The target is a VOC domain-containing protein: MNLNQITLPVSDLKKAIRFYQQLGFILIVDSPHYARFECPDGQATFSLSYETAAYNNGAVIYFEHEKLDEWVAVLKEKGVVFDQDPTDQTYLWREAILHDPSGNKIKLYWAGDNRRFPPWRVNKANP

The starting binder is a nanobody: QVQLVESGGGSVQAGGSLRLSCAASGQISDNFLMGWFRQAPGKEREGVAALRFIGGSTYYADSVKGRFTVSLDNAKNTVYLQMNSLKPEDTALYYCAASENSYGLWNSEDWYDYWGQGTQVTVSA

The predicted pose of the binder on its target:
Amino acid sequence: MNLNQITLPVSDLKKAIRFYQQLGFILIVDSPHYARFECPDGQATFSLSYETAAYNNGAVIYFEHEKLDEWVAVLKEKGVVFDQDPTDQTYLWREAILHDPSGNKIKLYWAGDNRRFPPWRVNKANP
Amino acid sequence: QVQLVESGGGSVQAGGSLRLSCAASGQISDNFLMGWFRQAPGKEREGVAALRFIGGSTYYADSVKGRFTVSLDNAKNTVYLQMNSLKPEDTALYYCAASENSYGLWNSEDWYDYWGQGTQVTVSA
Repeated sequence: MNLNQITLPVSDLKKAIRFYQQLGFILIVDSPHYARFECPDGQATFSLSYETAAYNNGAVIYFEHEKLDEWVAVLKEKGVVFDQDPTDQTYLWREAILHDPSGNKIKLYWAGDNRRFPPWRVNKANP
Repeated sequence: QVQLVESGGGSVQAGGSLRLSCAASGQISDNFLMGWFRQAPGKEREGVAALRFIGGSTYYADSVKGRFTVSLDNAKNTVYLQMNSLKPEDTALYYCAASENSYGLWNSEDWYDYWGQGTQVTVSA
């Protein structure tokens, strides 16, 4: 099994589309209440679904980039607002934090081998 | 619900400095994003700089990086734009703008809910 698609609720689809295009994602489906994006790297996709009611999304979406600091600097120049600049975490990830226009929390990060094989990995089970 | 009043514009020779002020009054919250925009004659209005109230993060257009500095006086709800090493191409009507939601794009007019009336900056050669 593989996790390769998520849907984010948005309150203003047009603004959300502009925002994710500024992050560098590629719009591949555009409908009145739904959009789908592909990432420039890899095969994962994500979607935006229009919601009319107030919606509190507790999930955090992560996007990886090996050159995190350079990527964040470019995005700031393009106009993207950040809550936290790239910062090293005690769990050996480097992360920046932002929110999309609908309040969905996003982390831009790099973890390298520590994503799957941190020093405290509890199991090496292989499918 | 929010009023913005700009001040500090004027005329200066190239290489000079000016400091713009934007005083915010009304229902101000910690989530404000305040920005400076400018419009030169015959051109579209463009984002110059912005500041988030929470955390004090600042943003600058490439054309002004290293020359302009945005800052906040929390006690007065006033944002300043310090403009150094001014060039004739900085001549424009400068607007203060504010957004109740600091998420998104700091340099897009659509993200800002409140606007000042503008203050003129003229830089002579």

The site on the target spans a helical face (Lys15, Arg18, Phe19, Gln22), the stretch from Lys78 to Asp83, and a patch from His99 to Gly103. The nanobody reaches it mainly through CDR3, with help from CDR2. Residues are numbered sequentially along each chain, not by an antibody scheme.

Every structure and binding change here is computed rather than measured. Each step mutates the reference, the best design so far.

G104W likely makes the nanobody a much looser binder than the reference. Gly104, in CDR3, forms a backbone hydrogen bond with the target's Val81. With tryptophan there, no reliable bound structure emerges, which suggests that this close approach leaves no room for a big ring.

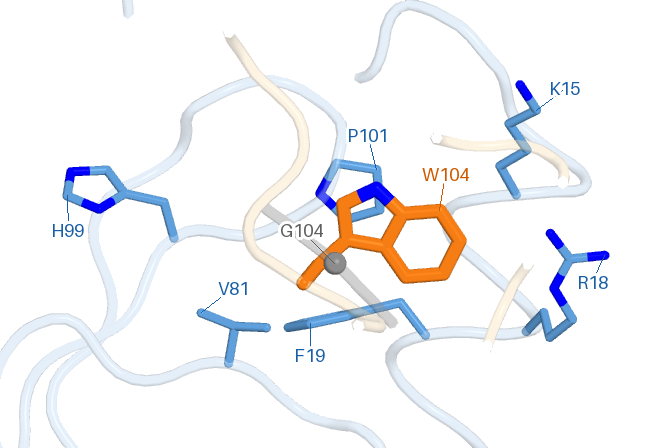
G104W near the target's Phe19, Val81 and Pro101, with the old side chain gray, the new one orange and target residues blue. Each close-up shows one of several predicted models, with close polar atoms joined by dashes; the discussion ignores those that don't recur across predictions.

R52Y, in CDR2, likely gives a far poorer binder. Arg52 lies against the target's Val81, hydrogen-bonds to the Phe82 backbone and forms a salt bridge with Asp83. The tyrosine version cannot be placed with confidence, perhaps because it lacks the charge to pair with Asp83.

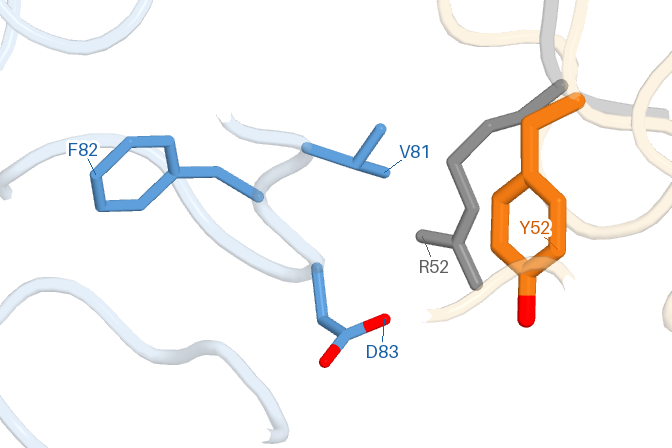
R52Y with the target's Val81, Phe82 and Asp83.

Binding after S108A is predicted to be stronger, and this design becomes the reference. Ser108 in CDR3 hydrogen-bonds to the target's Arg18, whereas alanine only grazes it. The contacts don't explain the gain, though a hydrogen bond can be worth little when water offers the same thing.

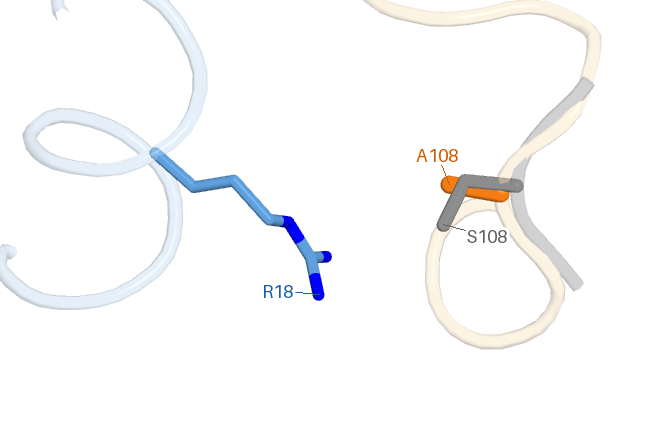
S108A beside the target's Arg18.

W111F seems to help predicted binding greatly, so it joins S108A in the reference. Trp111 in CDR3 rests against the target's Lys15, Arg18 and Pro101, and phenylalanine keeps Lys15 and Pro101. The binder also loses hydrogen bonds from Tyr59 to the target's Phe82 backbone and from its own Asp110 backbone to Lys15. The smaller ring may simply fit well enough to outweigh those losses.

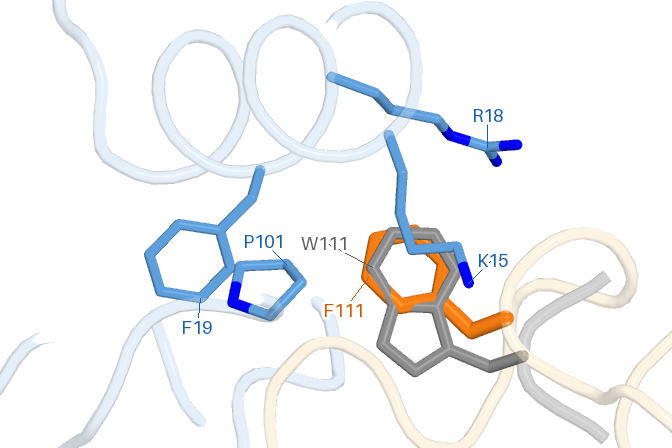
W111F among the target's Lys15, Arg18, Phe19 and Pro101.

N107L likely loosens binding a great deal. Asn107 in CDR3 hydrogen-bonds to the backbone of the target's Lys78. Leucine leans on Lys78 and Gly79 but has no polar group to offer. New contacts elsewhere, including a salt bridge from the binder's Asp113 to Lys15, apparently cannot replace that bond.

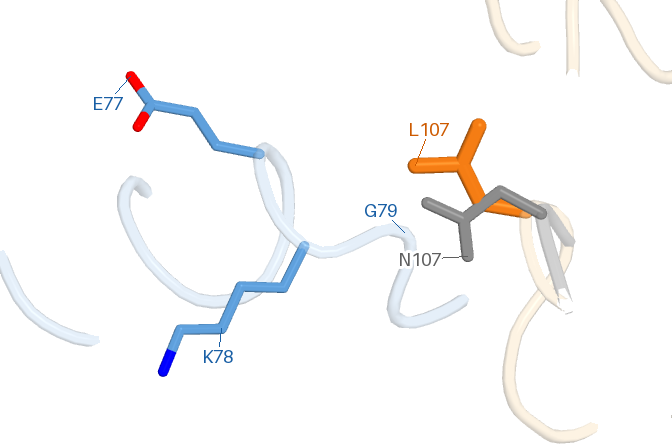
N107L next to the target's Glu77, Lys78 and Gly79.

With D110S, the binder is likely on par with the reference, which stays as it is. Asp110 in CDR3 sits against the target's Arg18 and forms a salt bridge with it. Serine makes a hydrogen bond instead, so a neutral polar partner appears to be enough.

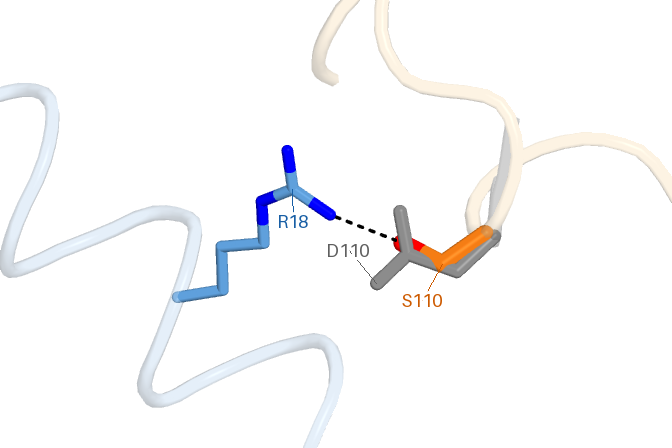
D110S beside the target's Arg18.

Binding after F111A is expected to be weaker. The binder's Phe111 covers the target's Lys15 and Pro101, while alanine just brushes Lys15. Shrinking the side chain this far probably gives up useful nonpolar contact.

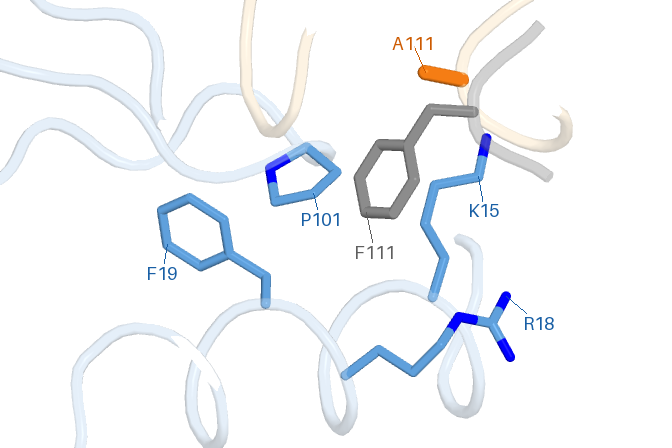
F111A with the target's Lys15, Arg18, Phe19 and Pro101.

L105P looks very damaging to predicted binding. Leu105 in CDR3 nestles against the target's Gln22 and Val80, and the proline version yields no trustworthy complex. Proline shortens the side chain and constrains the backbone, which could distort the loop right beside Gly104.

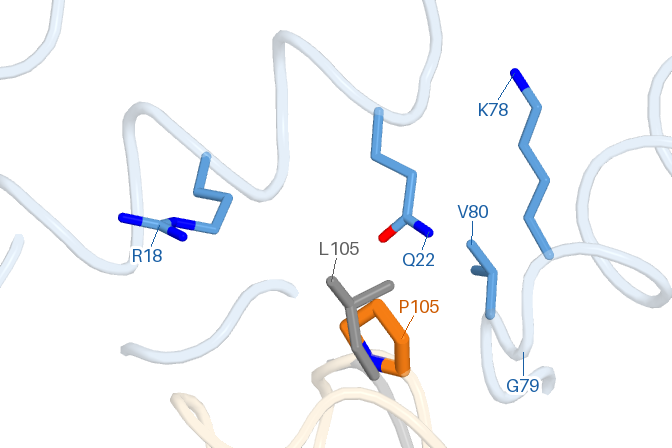
L105P near the target's Gln22, Gly79 and Val80.

W106Q likely makes for a much looser binder. Trp106 in CDR3 lies over the target's Gly79 and shares a backbone hydrogen bond with it. Glutamine keeps that bond but shifts its side-chain contact to Val81, while the binder's Gly104 and Tyr59 lose their hold on Val81. The broad ring may help seat this whole stretch of the loop.

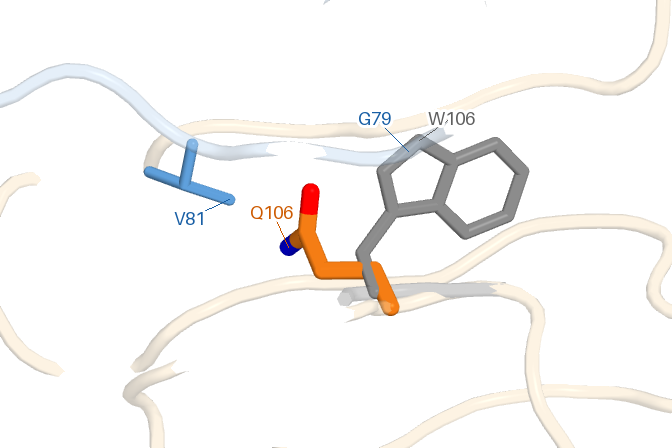
W106Q with the target's Gly79 and Val81.

A108M likely gives a binder about as good as the reference, and alanine stays. Both side chains only skim the target's Arg18. The position seems to tolerate a longer nonpolar residue without gaining from it.

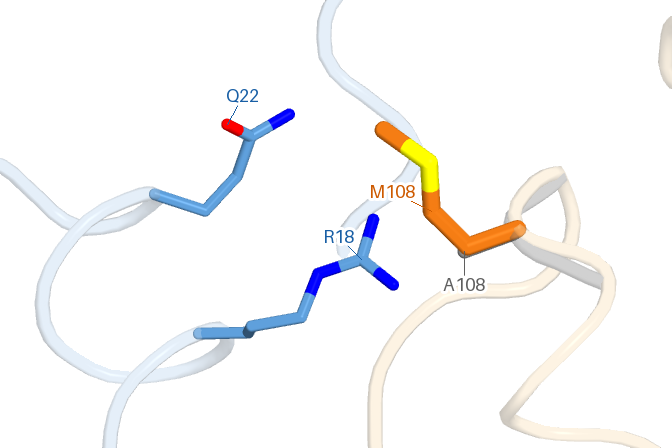
A108M near the target's Arg18 and Gln22.

Binding after S102I is modelled as weaker. Ser102 in CDR3 has only marginal contact with the target's Val81, and so does isoleucine. Direct contacts offer no explanation, though a bulky, branched residue might alter the loop's shape.

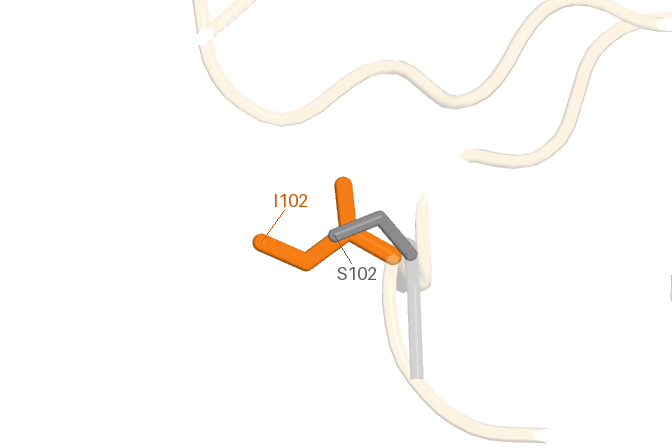
S102I, with no target residue close enough to be drawn.

F111M seems neutral for predicted binding, so phenylalanine stays. Methionine keeps the contact with the target's Lys15 and trades Pro101 for Arg18, while the binder's Leu105 gains Arg18 and Phe19. Taken with tryptophan and alanine, this points to a preference for a medium-sized hydrophobic side chain, aromatic or not.

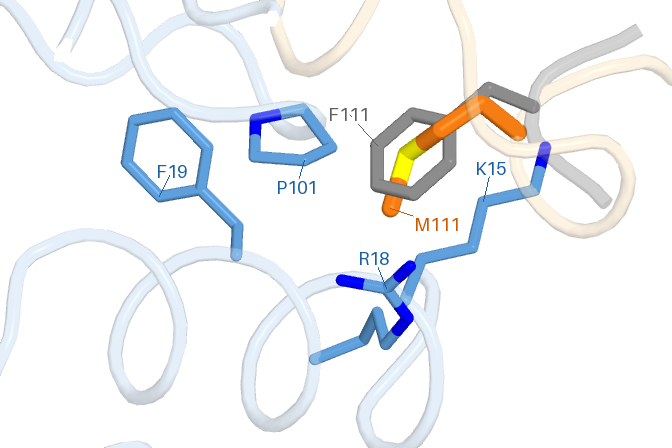
F111M among the target's Lys15, Arg18, Phe19 and Pro101.

D113W likely leaves the binder much looser. Asp113 in CDR3 sits at the fringe of the target's Lys15, and tryptophan finds no lasting contact. So light a touch hardly explains the size of the drop. The acid may offer a longer-range attraction to Lys15 or support the loop.

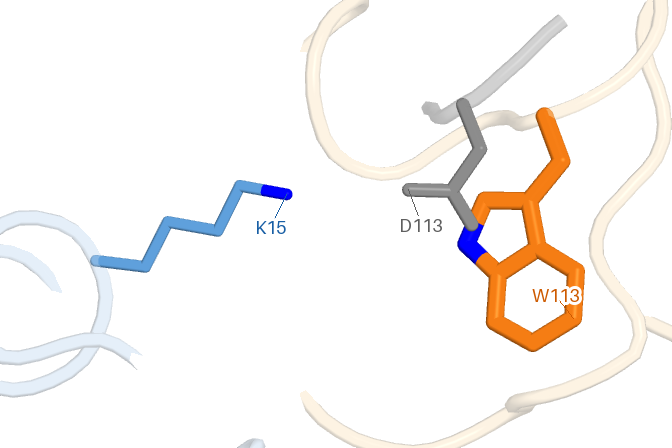
D113W near the target's Lys15.

L105T likely gives a poorer binder. Threonine keeps leucine's contact with the target's Gln22, adds a hydrogen bond to it, and touches Gly79 in place of Val80. The new bond apparently does not repay the loss of hydrophobic bulk.

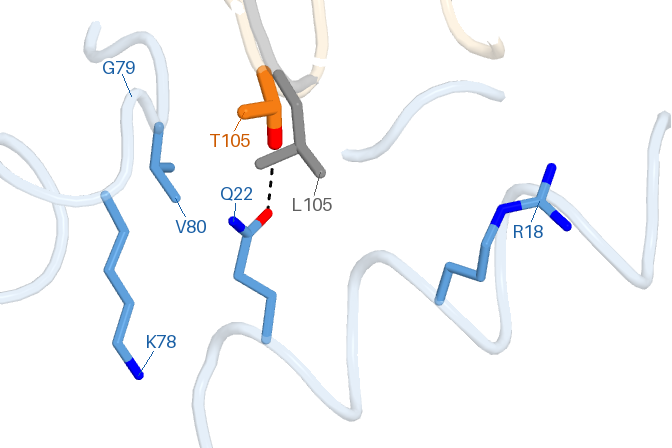
L105T with the target's Gln22, Gly79 and Val80.

Binding after G104S is predicted to be far weaker. The backbone hydrogen bond from the binder's Gly104 to the target's Val81 disappears, and serine makes only glancing contact with Gly79 and Val81. Since serine and tryptophan both fare badly, the position probably needs glycine's lack of a side chain or its backbone freedom.

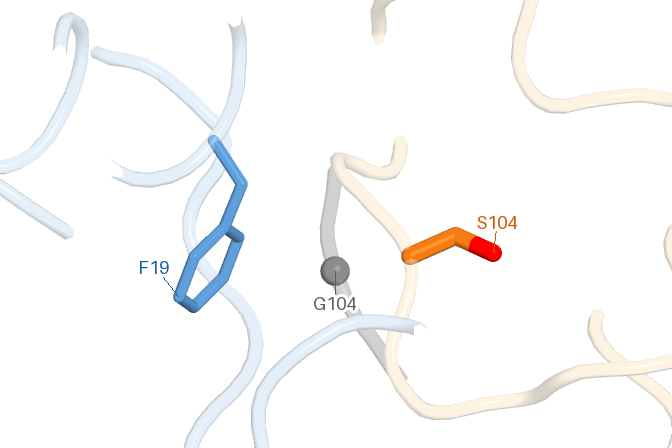
G104S near the target's Phe19.

L105I appears to leave predicted binding about the same, and leucine is retained. Isoleucine keeps the target's Gln22 and picks up Phe19 and Gly79 instead of Val80. Set beside proline and threonine, it suggests that a leucine-sized hydrophobic group on an unconstrained backbone matters more than the exact partners.

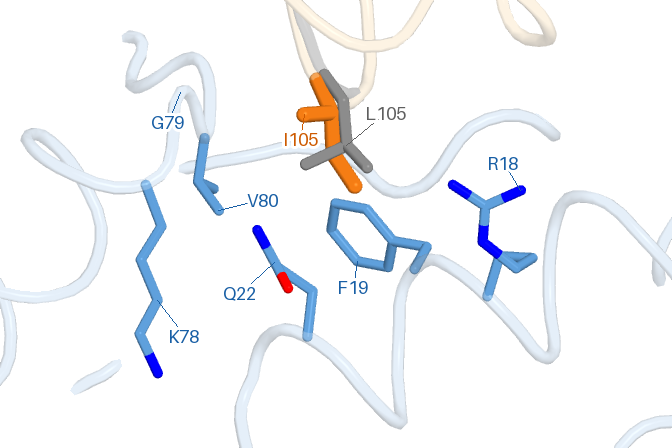
L105I among the target's Phe19, Gln22, Gly79 and Val80.

S102D likely makes the binder far looser. Like serine, aspartate scarcely reaches the target's Val81. Next door, however, the binder's Asn101 loses a hydrogen bond to the backbone of the target's Pro101, and the binder's Tyr103 gains contacts with the target's Asp100 and Pro101. As with isoleucine, the cost may come indirectly, through the arrangement of the loop.

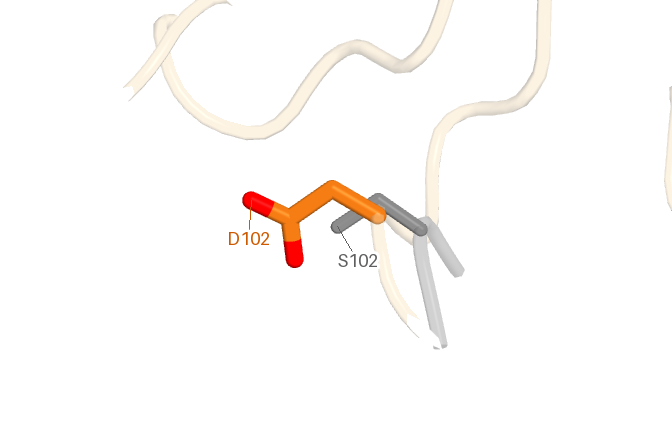
S102D, with no target residue near enough to be shown.

Y103Q likely gives a poorer binder than the reference. Tyr103 in CDR3 spans the target's His99 and Gly103, while glutamine reaches only His99. The flat ring probably covers this patch better, and gains elsewhere, such as a salt bridge from the binder's Lys65 to the target's Glu77, do not make up the difference.

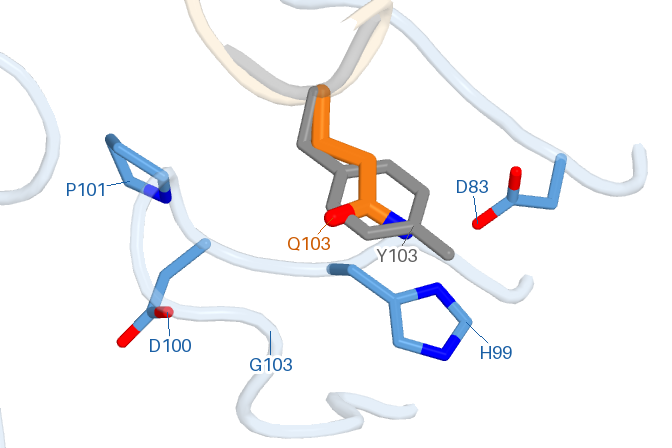
Y103Q near the target's His99, Asp100, Pro101 and Gly103.

The best design overall is S108A+W111F, predicted to bind far better than the start and with a confidently modelled interface.

Its sequence is: QVQLVESGGGSVQAGGSLRLSCAASGQISDNFLMGWFRQAPGKEREGVAALRFIGGSTYYADSVKGRFTVSLDNAKNTVYLQMNSLKPEDTALYYCAASENSYGLWNAEDFYDYWGQGTQVTVSA

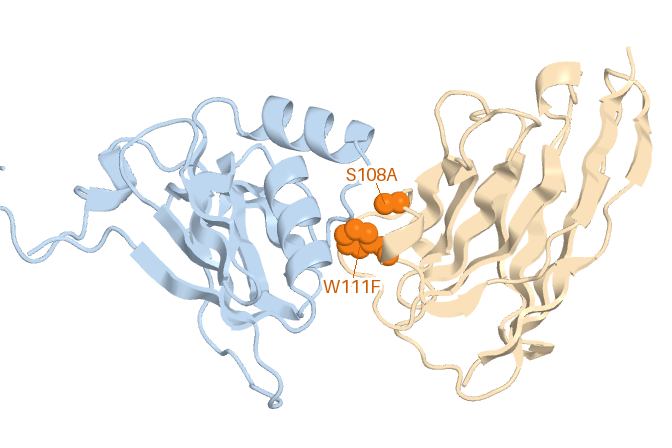
The final complex, with the target pale blue, the binder pale orange and the side chains that differ from the start as orange spheres.

Against this target, the predictions favor a CDR3 that sits close to the backbone from Lys78 to Val81. On the binder, that means glycine at 104 to bond with Val81, tryptophan at 106 over Gly79, and asparagine at 107 to bond with Lys78. Around that core, they favor the binder's Arg52 opposite Asp83 and its Tyr103 across the target's His99 and Gly103.

Toward the helical face, the preference is for hydrophobic side chains of moderate size: leucine or isoleucine at 105, and phenylalanine or methionine at 111. There is more freedom near the target's Arg18, where the binder can carry alanine or methionine at 108 and aspartate or serine at 110.

The predictions argue against a side chain at 104, proline or threonine at 105, and anything as large as tryptophan or as small as alanine at 111. They also favor keeping the binder's Ser102 and Asp113, which hardly touch the target yet prove costly to replace with the residues tried.